Researcher: A phenylalanine on a strand, with acidic residues and a helix nearby, marks this site on the target, a HicB family antitoxin from a toxin-antitoxin system.

The target sequence is: MMDKRFDGFSVHLHQDDEGAWLAHFVERPEISAFGESPETALSELAIAWCAVKAVYEDRGIPVPVAPARKNYSGSFNVRVSKTLHRSLAMEAARQGVSLNALVAAKLAKAVRPF

The starting minibinder, 67 residues long, is: SAEILRRLRERLATIESQYQKSLRWAEKIAGDTASVEEKLATNQLLYEVMQQLVKDAIERAERAAAQ

Co-folded model of the target and the binder:
Amino acid sequence: MMDKRFDGFSVHLHQDDEGAWLAHFVERPEISAFGESPETALSELAIAWCAVKAVYEDRGIPVPVAPARKNYSGSFNVRVSKTLHRSLAMEAARQGVSLNALVAAKLAKAVRPF
Amino acid sequence: SAEILRRLRERLATIESQYQKSLRWAEKIAGDTASVEEKLATNQLLYEVMQQLVKDAIERAERAAAQ
């Protein structure tokens, strides 16, 4: 469930054993609130989230960002087996491209765009 | 104004009683030892903020009732 109050975080709702409604971020389930109804639980979560963001900003603490909204540099590190590394390097050499270019092309083919 | 204060105090008591449920929820979803302390601290911050918002509203309502 996507709601504009929650900065791209997905929200899950369920009722506990005592009949209270729990709303929480799917990606950060520790960010949660209770209410007497689904609507109240969502309102409480939104109020708490707004207030916590303000506290984080005031204290200079990085505000958590939904994975769907993170700024991605396009650079990251992975650890692979020596065998795979050599295979990729040999293939890149055969194609006349850099290792980075080969890997980027292979990942683009494997991952569907939005 | 007296009704508003009663409702705010009931809300504060509800938040305080829900804190233990919230800690158990946070422990339940903390599946990575490296992140358990961060998840519990985030949960605690959420409840401290909610409590403070209601306490501030109570103080404002108490000042208005004293006029």
């Amino acid at each position: 469930m996507m709601d504009k109050r929650f900065d791209g975080f997905s929200v899950h709702l369920h009722q506990d054993d005592e009949g209270a409604w729990l709303a929480h971020f799917v990606e950060r389930p520790e960010i949660s609130a209770f209410g007497e109804s689904p609507e109240t639980a969502l309102s409480e979560l939104a109020i708490a989230w707004c207030a916590v963001k303000a506290v984080y900003e005031d204290r200079g603490i990085p505000v958590p960002v939904a994975p769907a909204r993170k700024n991605y540099s396009g650079s990251f590190n992975v650890r692979v087996s020596k065998t795979l590394h050599r295979s990729l390097a040999m293939e890149a050499a055969r194609q006349g491209v850099s290792l980075n270019a080969l890997v980027a092309a292979k990942l683009a083919k494997a991952v569907r765009p939005f | 104004s007296a009704e508003i204060l009663r409702r705010l105090r009931e809300r504060l008591a509800t938040i305080e009683s829900q804190y233990q449920k919230s800690l158990r929820w946070a422990e339940k979803i903390a599946g990575d030892t490296a992140s358990v302390e961060e998840k519990l601290a985030t949960n605690q911050l959420l409840y401290e903020v909610m409590q403070q918002l209601v306490k501030d509203a109570i103080e404002r309502a108490e000042r208005a009732a004293a006029q």

Modeller: Every structure and binding outcome here is a computer prediction, with nothing measured. Mutations are always in the binder, and each mutant is compared with the parent, the best design so far.

Researcher: What happens with Arg11Tyr + Leu45Val?

Modeller: The mutant is predicted to bind worse and is set aside. It removes a charge from the binder's first helix and shortens a side chain on the second. Neither it nor the starting design can be placed reliably on the target, so contacts cannot explain the difference.

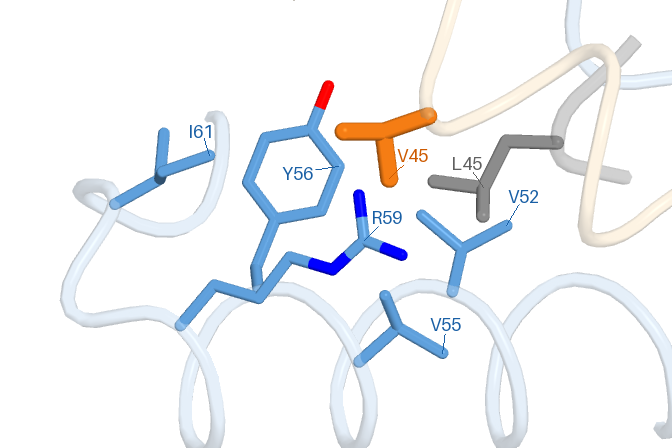
Leu45Val near target Val52, Val55 and Tyr56, with the old side chain gray, the new one orange and target residues blue. Only one of the repeated predictions is pictured each time, with dashes for its possible hydrogen bonds; the discussion ignores those that don't recur across predictions.

Researcher: And Ile29Val + Leu46Ile?

Modeller: This is a better predicted binder and becomes the parent. A defined binding arrangement emerges: Val29 on the first helix rests against target Pro29, while Ile46 on the second meets target Ile31, Ala48 and Val52. Both positions stay hydrophobic, so shape probably matters, though neither mutation can take the credit alone.

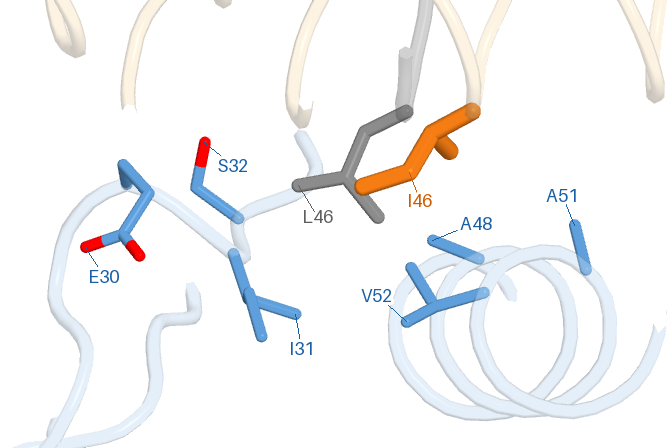
Leu46Ile with target Ile31, Ala48 and Val52.

Researcher: What about Arg11Tyr alone?

Modeller: It is predicted to be very harmful. The parent's Arg11 forms a salt bridge with target Glu44, and with tyrosine the binder has no dependable placement. Losing that charge pair is the likely cause, and arginine stays.

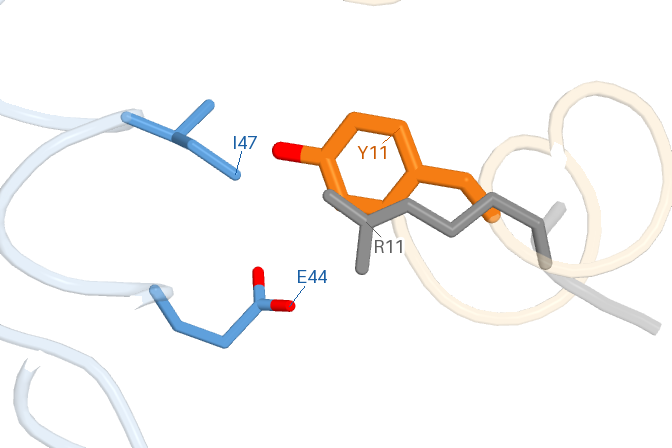
Arg11Tyr beside target Glu44 and Ile47.

Researcher: How does Lys21His + Ser22Pro + Lys39Arg fare?

Modeller: It underperforms badly in silico and is dropped. In the parent's first helix, Lys21 pairs with target Asp16 and Glu18, and Ser22 hydrogen-bonds to target Ser32. Both touch the target's strand phenylalanine, Phe34, while Lys39 on the second helix lies against target Glu30. The mutant cannot be positioned with confidence. Proline may distort the helix and histidine is mostly uncharged, but the effects are not separated.

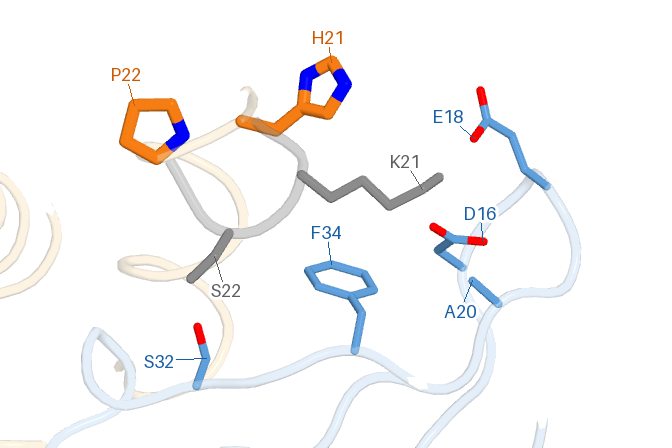
Lys21His + Ser22Pro laid onto the parent's pose, near target Asp16, Glu18, Ser32 and Phe34.

Researcher: What does Met50Lys do?

Modeller: This mutant is predicted to bind more tightly and is carried forward. Met50, on the second helix, touches only target Ala48. Lysine keeps that contact, reaches target Ile47, and makes both a salt bridge with target Glu44 and a hydrogen bond to its backbone. A hydrocarbon stem with a charged tip seems to suit this border between nonpolar and acidic surface.

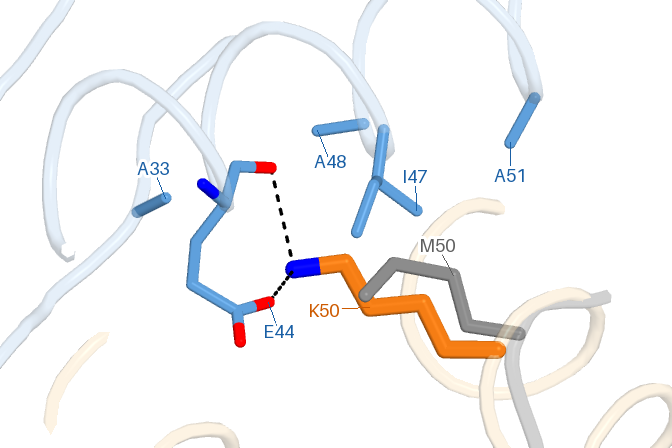
Met50Lys with target Glu44, Ile47 and Ala48.

Researcher: And Glu38Leu + Ile46Leu + Lys50Thr?

Modeller: That is a far poorer predicted binder, so the parent stands. Of these second-helix residues, Glu38 only grazes target Arg28 and Tyr56, whereas Ile46 sits on the hydrophobic patch and Lys50 holds target Glu44. No reliable arrangement survives. Threonine lacks lysine's reach and charge, and leucine branches differently from isoleucine, so either could contribute.

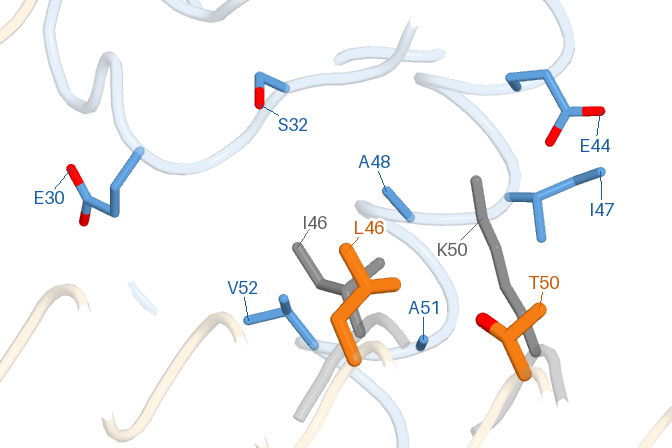
Ile46Leu + Lys50Thr laid onto the parent's pose, near target Glu44, Ala48 and Val52.

Researcher: What comes of Gln18Asn + Leu45Ala + Lys50Arg?

Modeller: It is predicted to bind more weakly and is not kept. Gln18 on the first helix hydrogen-bonds to the backbone of target Phe34; the shorter asparagine touches that residue but loses the bond. Ala45 still meets target Val55, and Arg50 retains the bonds to target Glu44 but leaves target Ala48. Elsewhere, the losses include binder Lys21's bridge to target Asp16, although binder Asn43 gains a hydrogen bond to the backbone of target Glu30. Several small losses may add up.

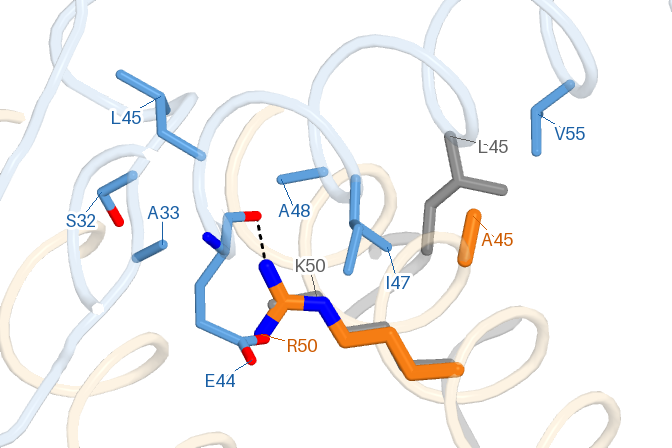
Leu45Ala + Lys50Arg with target Glu44, Ile47, Ala48 and Val55.

Researcher: How about Gln18Arg + Leu45Ile?

Modeller: The pair is predicted to be helpful, giving a new parent. Arg18 keeps the backbone bond to target Phe34 and adds a salt bridge with target Glu36. Ile45 contacts target Val55, as leucine does. Binder Asn43 gains the backbone bond to target Glu30, while binder Ser22 and Ile46 lose touch with target Phe34 and Ile31, respectively. Either the added charge or the altered branching could be responsible.

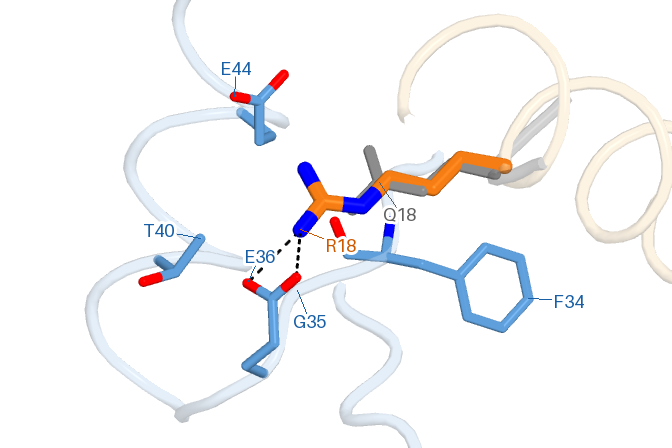
Gln18Arg beside target Phe34, Gly35 and Glu36.

Researcher: What is the outcome for Lys21Glu?

Modeller: It is predicted to bind far worse, and lysine stays. Binder Lys21 bridges target Asp16 and Glu18 while leaning on target Phe34. Glutamate would put a negative charge beside those acids, and repulsion plausibly explains why the mutant finds no convincing placement.

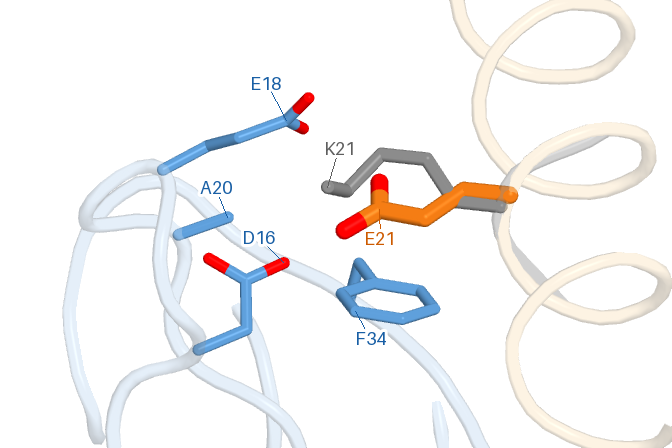
Lys21Glu laid onto the parent's pose, near target Asp16, Glu18 and Phe34.

Researcher: And Arg11Tyr on the present parent?

Modeller: It underperforms in silico, though less severely than before, and is again dropped. This time the complex stays defined, with Tyr11 lying against target Glu44 and hydrogen-bonding to it. A neutral hydrogen bond appears to be an incomplete substitute for arginine's salt bridge.

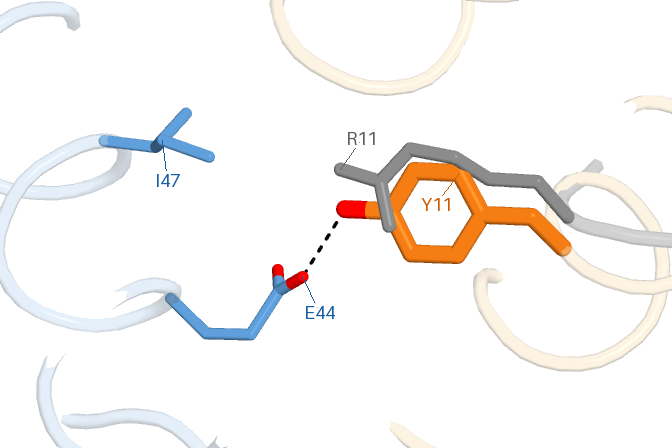
Arg11Tyr with target Glu44 and Ile47.

Researcher: What about Lys39Ala?

Modeller: It outperforms the parent in silico and replaces it. In that parent, Lys39 both touches target Glu30 and forms a salt bridge with it; alanine keeps only the touch. The contacts do not explain the gain. Possibly the bridge fails to repay the cost of immobilizing a flexible lysine and stripping away its water.

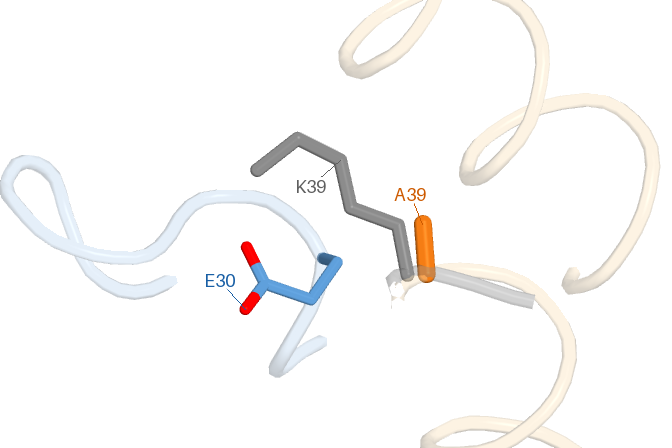
Lys39Ala beside target Glu30.

Researcher: How does Lys21Leu + Val29Leu do?

Modeller: This mutant is predicted to bind much more weakly and is discarded. Its position on the target becomes uncertain. Leu21 cannot replace lysine's bridges to target Asp16 and Glu18, and Leu29 may be too bulky where valine fits against target Pro29 and Glu30. The blame could lie with either or both.

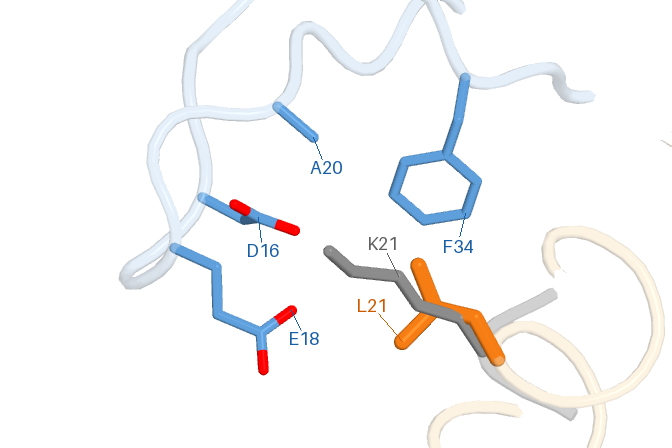
Lys21Leu laid onto the parent's pose, near target Asp16, Glu18 and Phe34.

Researcher: And Ile45Asp + Ile46His?

Modeller: Together they are predicted to be very harmful, so both isoleucines remain. In the parent, Ile45 covers target Val55 and Ile46 covers target Ala48 and Val52. The mutant has no trustworthy bound arrangement, probably because burying charged or polar groups against this nonpolar helix face is costly.

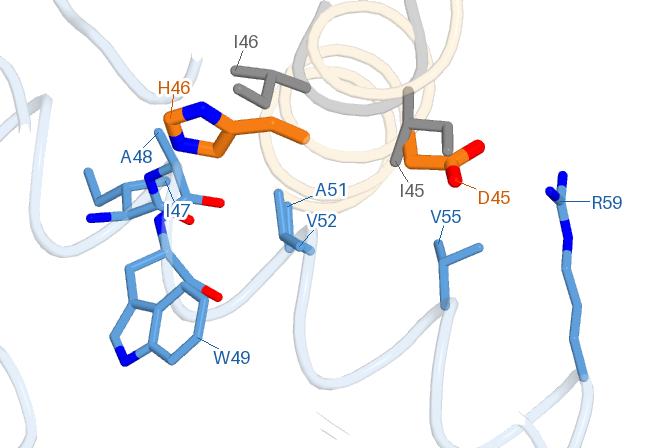
Ile45Asp + Ile46His laid onto the parent's pose, near target Ala48, Val52 and Val55.

Researcher: What happens with Arg11Pro + Thr42Ala?

Modeller: It is a poorer predicted binder and is not carried forward. Pro11 loses the bridge to target Glu44 and makes no lasting contact. The binder shifts, and position 42 on its second helix moves from target Glu30 to target Ala51 and Val52. New contacts appear, including binder Trp25 against target Phe34, but binder Arg18 and Asn43 lose their bonds to the target backbone. Lost charge, helix strain from proline and the smaller Ala42 could each play a part.

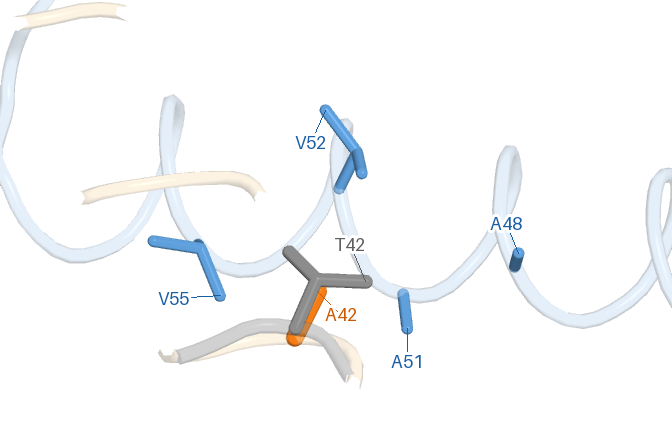
Thr42Ala with the old binder laid onto the new pose, near target Ala51, Val52 and Val55.

Researcher: What does Arg18Gln do?

Modeller: It is predicted to be harmless, coming out about level, and the parent stays as it is. Glutamine gives up the bridge to target Glu36 and the contact with target Gly35, but keeps the backbone bond to target Phe34. Binder Ser22 regains contact with that phenylalanine, and binder Thr42 hydrogen-bonds to target Tyr56. The bridge looks dispensable, which suggests that Leu45Ile may account for the earlier pair's gain.

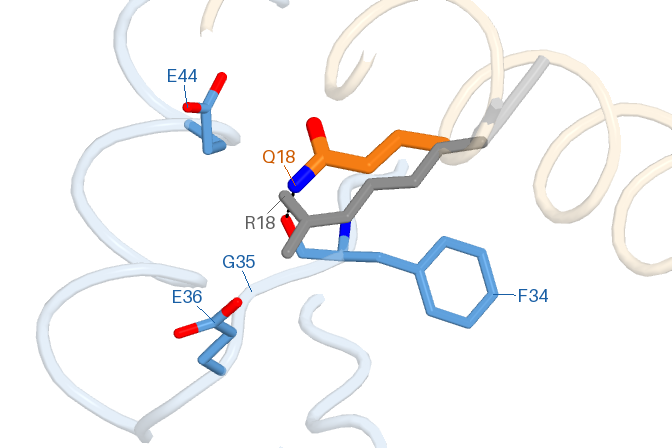
Arg18Gln with target Phe34, Gly35 and Glu36.

Researcher: And Lys21His by itself?

Modeller: The mutant is predicted to bind worse, so lysine is retained. Histidine still touches target Phe34 and hydrogen-bonds to target Asp16, but the salt bridges to target Asp16 and Glu18 are gone. Like the other substitutions here, this points to a need for positive charge. The milder loss also suggests that histidine alone does not explain the earlier triple mutant.

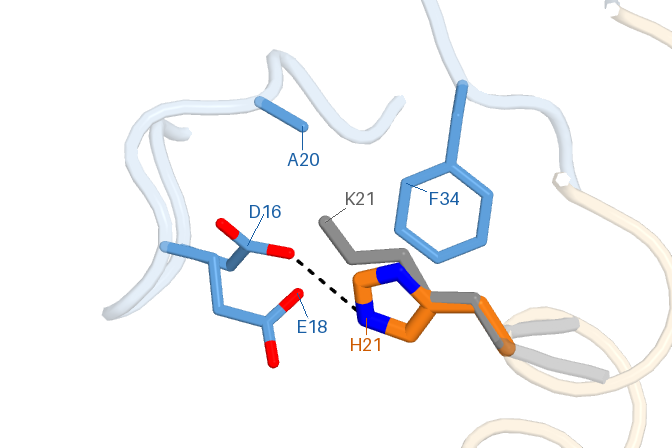
Lys21His beside target Asp16, Glu18 and Phe34.

Researcher: How about Arg18Gln + Thr42Ile + Asn43Ala?

Modeller: It is predicted to bind better, and all three mutations are kept. Gln18 preserves the backbone bond to target Phe34. Ile42 keeps threonine's contact with target Glu30 and adds target Tyr56. Ala43 loses the backbone bond to target Glu30 and has no stable partner, but in the binder's loop Thr33 now hydrogen-bonds to that glutamate and Ala34 rests against it. Since Arg18Gln alone is neutral, the gain probably involves position 42, 43 or both.

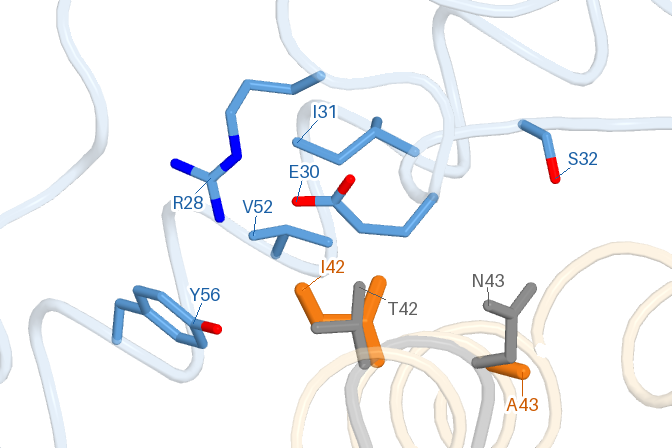
Thr42Ile + Asn43Ala with target Arg28, Glu30 and Tyr56.

Researcher: Which design is best overall?

Modeller: That last mutant, a far better predicted binder than the start, with a confidently modelled interface. It carries Ile29Val + Lys39Ala + Thr42Ile + Asn43Ala + Leu45Ile + Leu46Ile + Met50Lys.

Its sequence is: SAEILRRLRERLATIESQYQKSLRWAEKVAGDTASVEEALAIAQIIYEVKQQLVKDAIERAERAAAQ

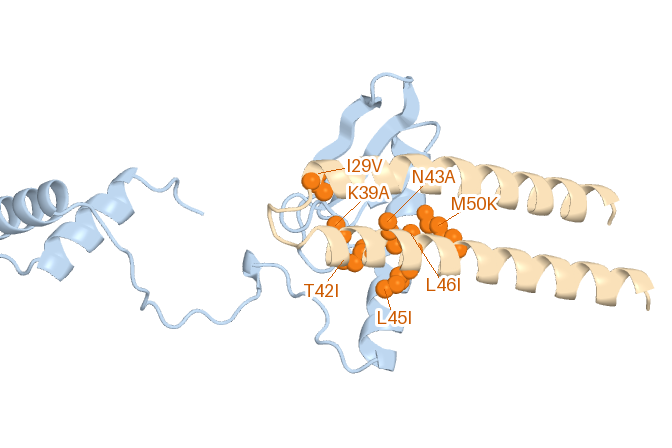
The whole final complex, with the target pale blue, the binder pale orange and side chains that differ from the start as orange spheres.

Researcher: So what does this target want from a binder?

Modeller: The predictions favor positive side chains at particular acids: binder Lys21 at target Asp16 and Glu18, and binder Arg11 and Lys50 at target Glu44. Not every salt bridge helps, since alanine is preferred to lysine at binder position 39, and position 18 accepts glutamine or arginine, both long enough to reach the backbone of target Phe34.

They also favor branched hydrophobic residues along the target's helix, with binder Ile42, Ile45, Ile46 and Val49 against target Tyr56, Val55, Val52 and Ala51, respectively. Binder Val29 sits at target Pro29, and binder Trp25 covers target His14, Leu22 and His24, although no mutant tests that tryptophan or Val49.

The predictions disfavor removing or reversing the charge at binder position 21, or removing it at 11. With less certainty, because those mutations come in combinations, they also argue against polar residues at 45 and 46 and proline within the first helix.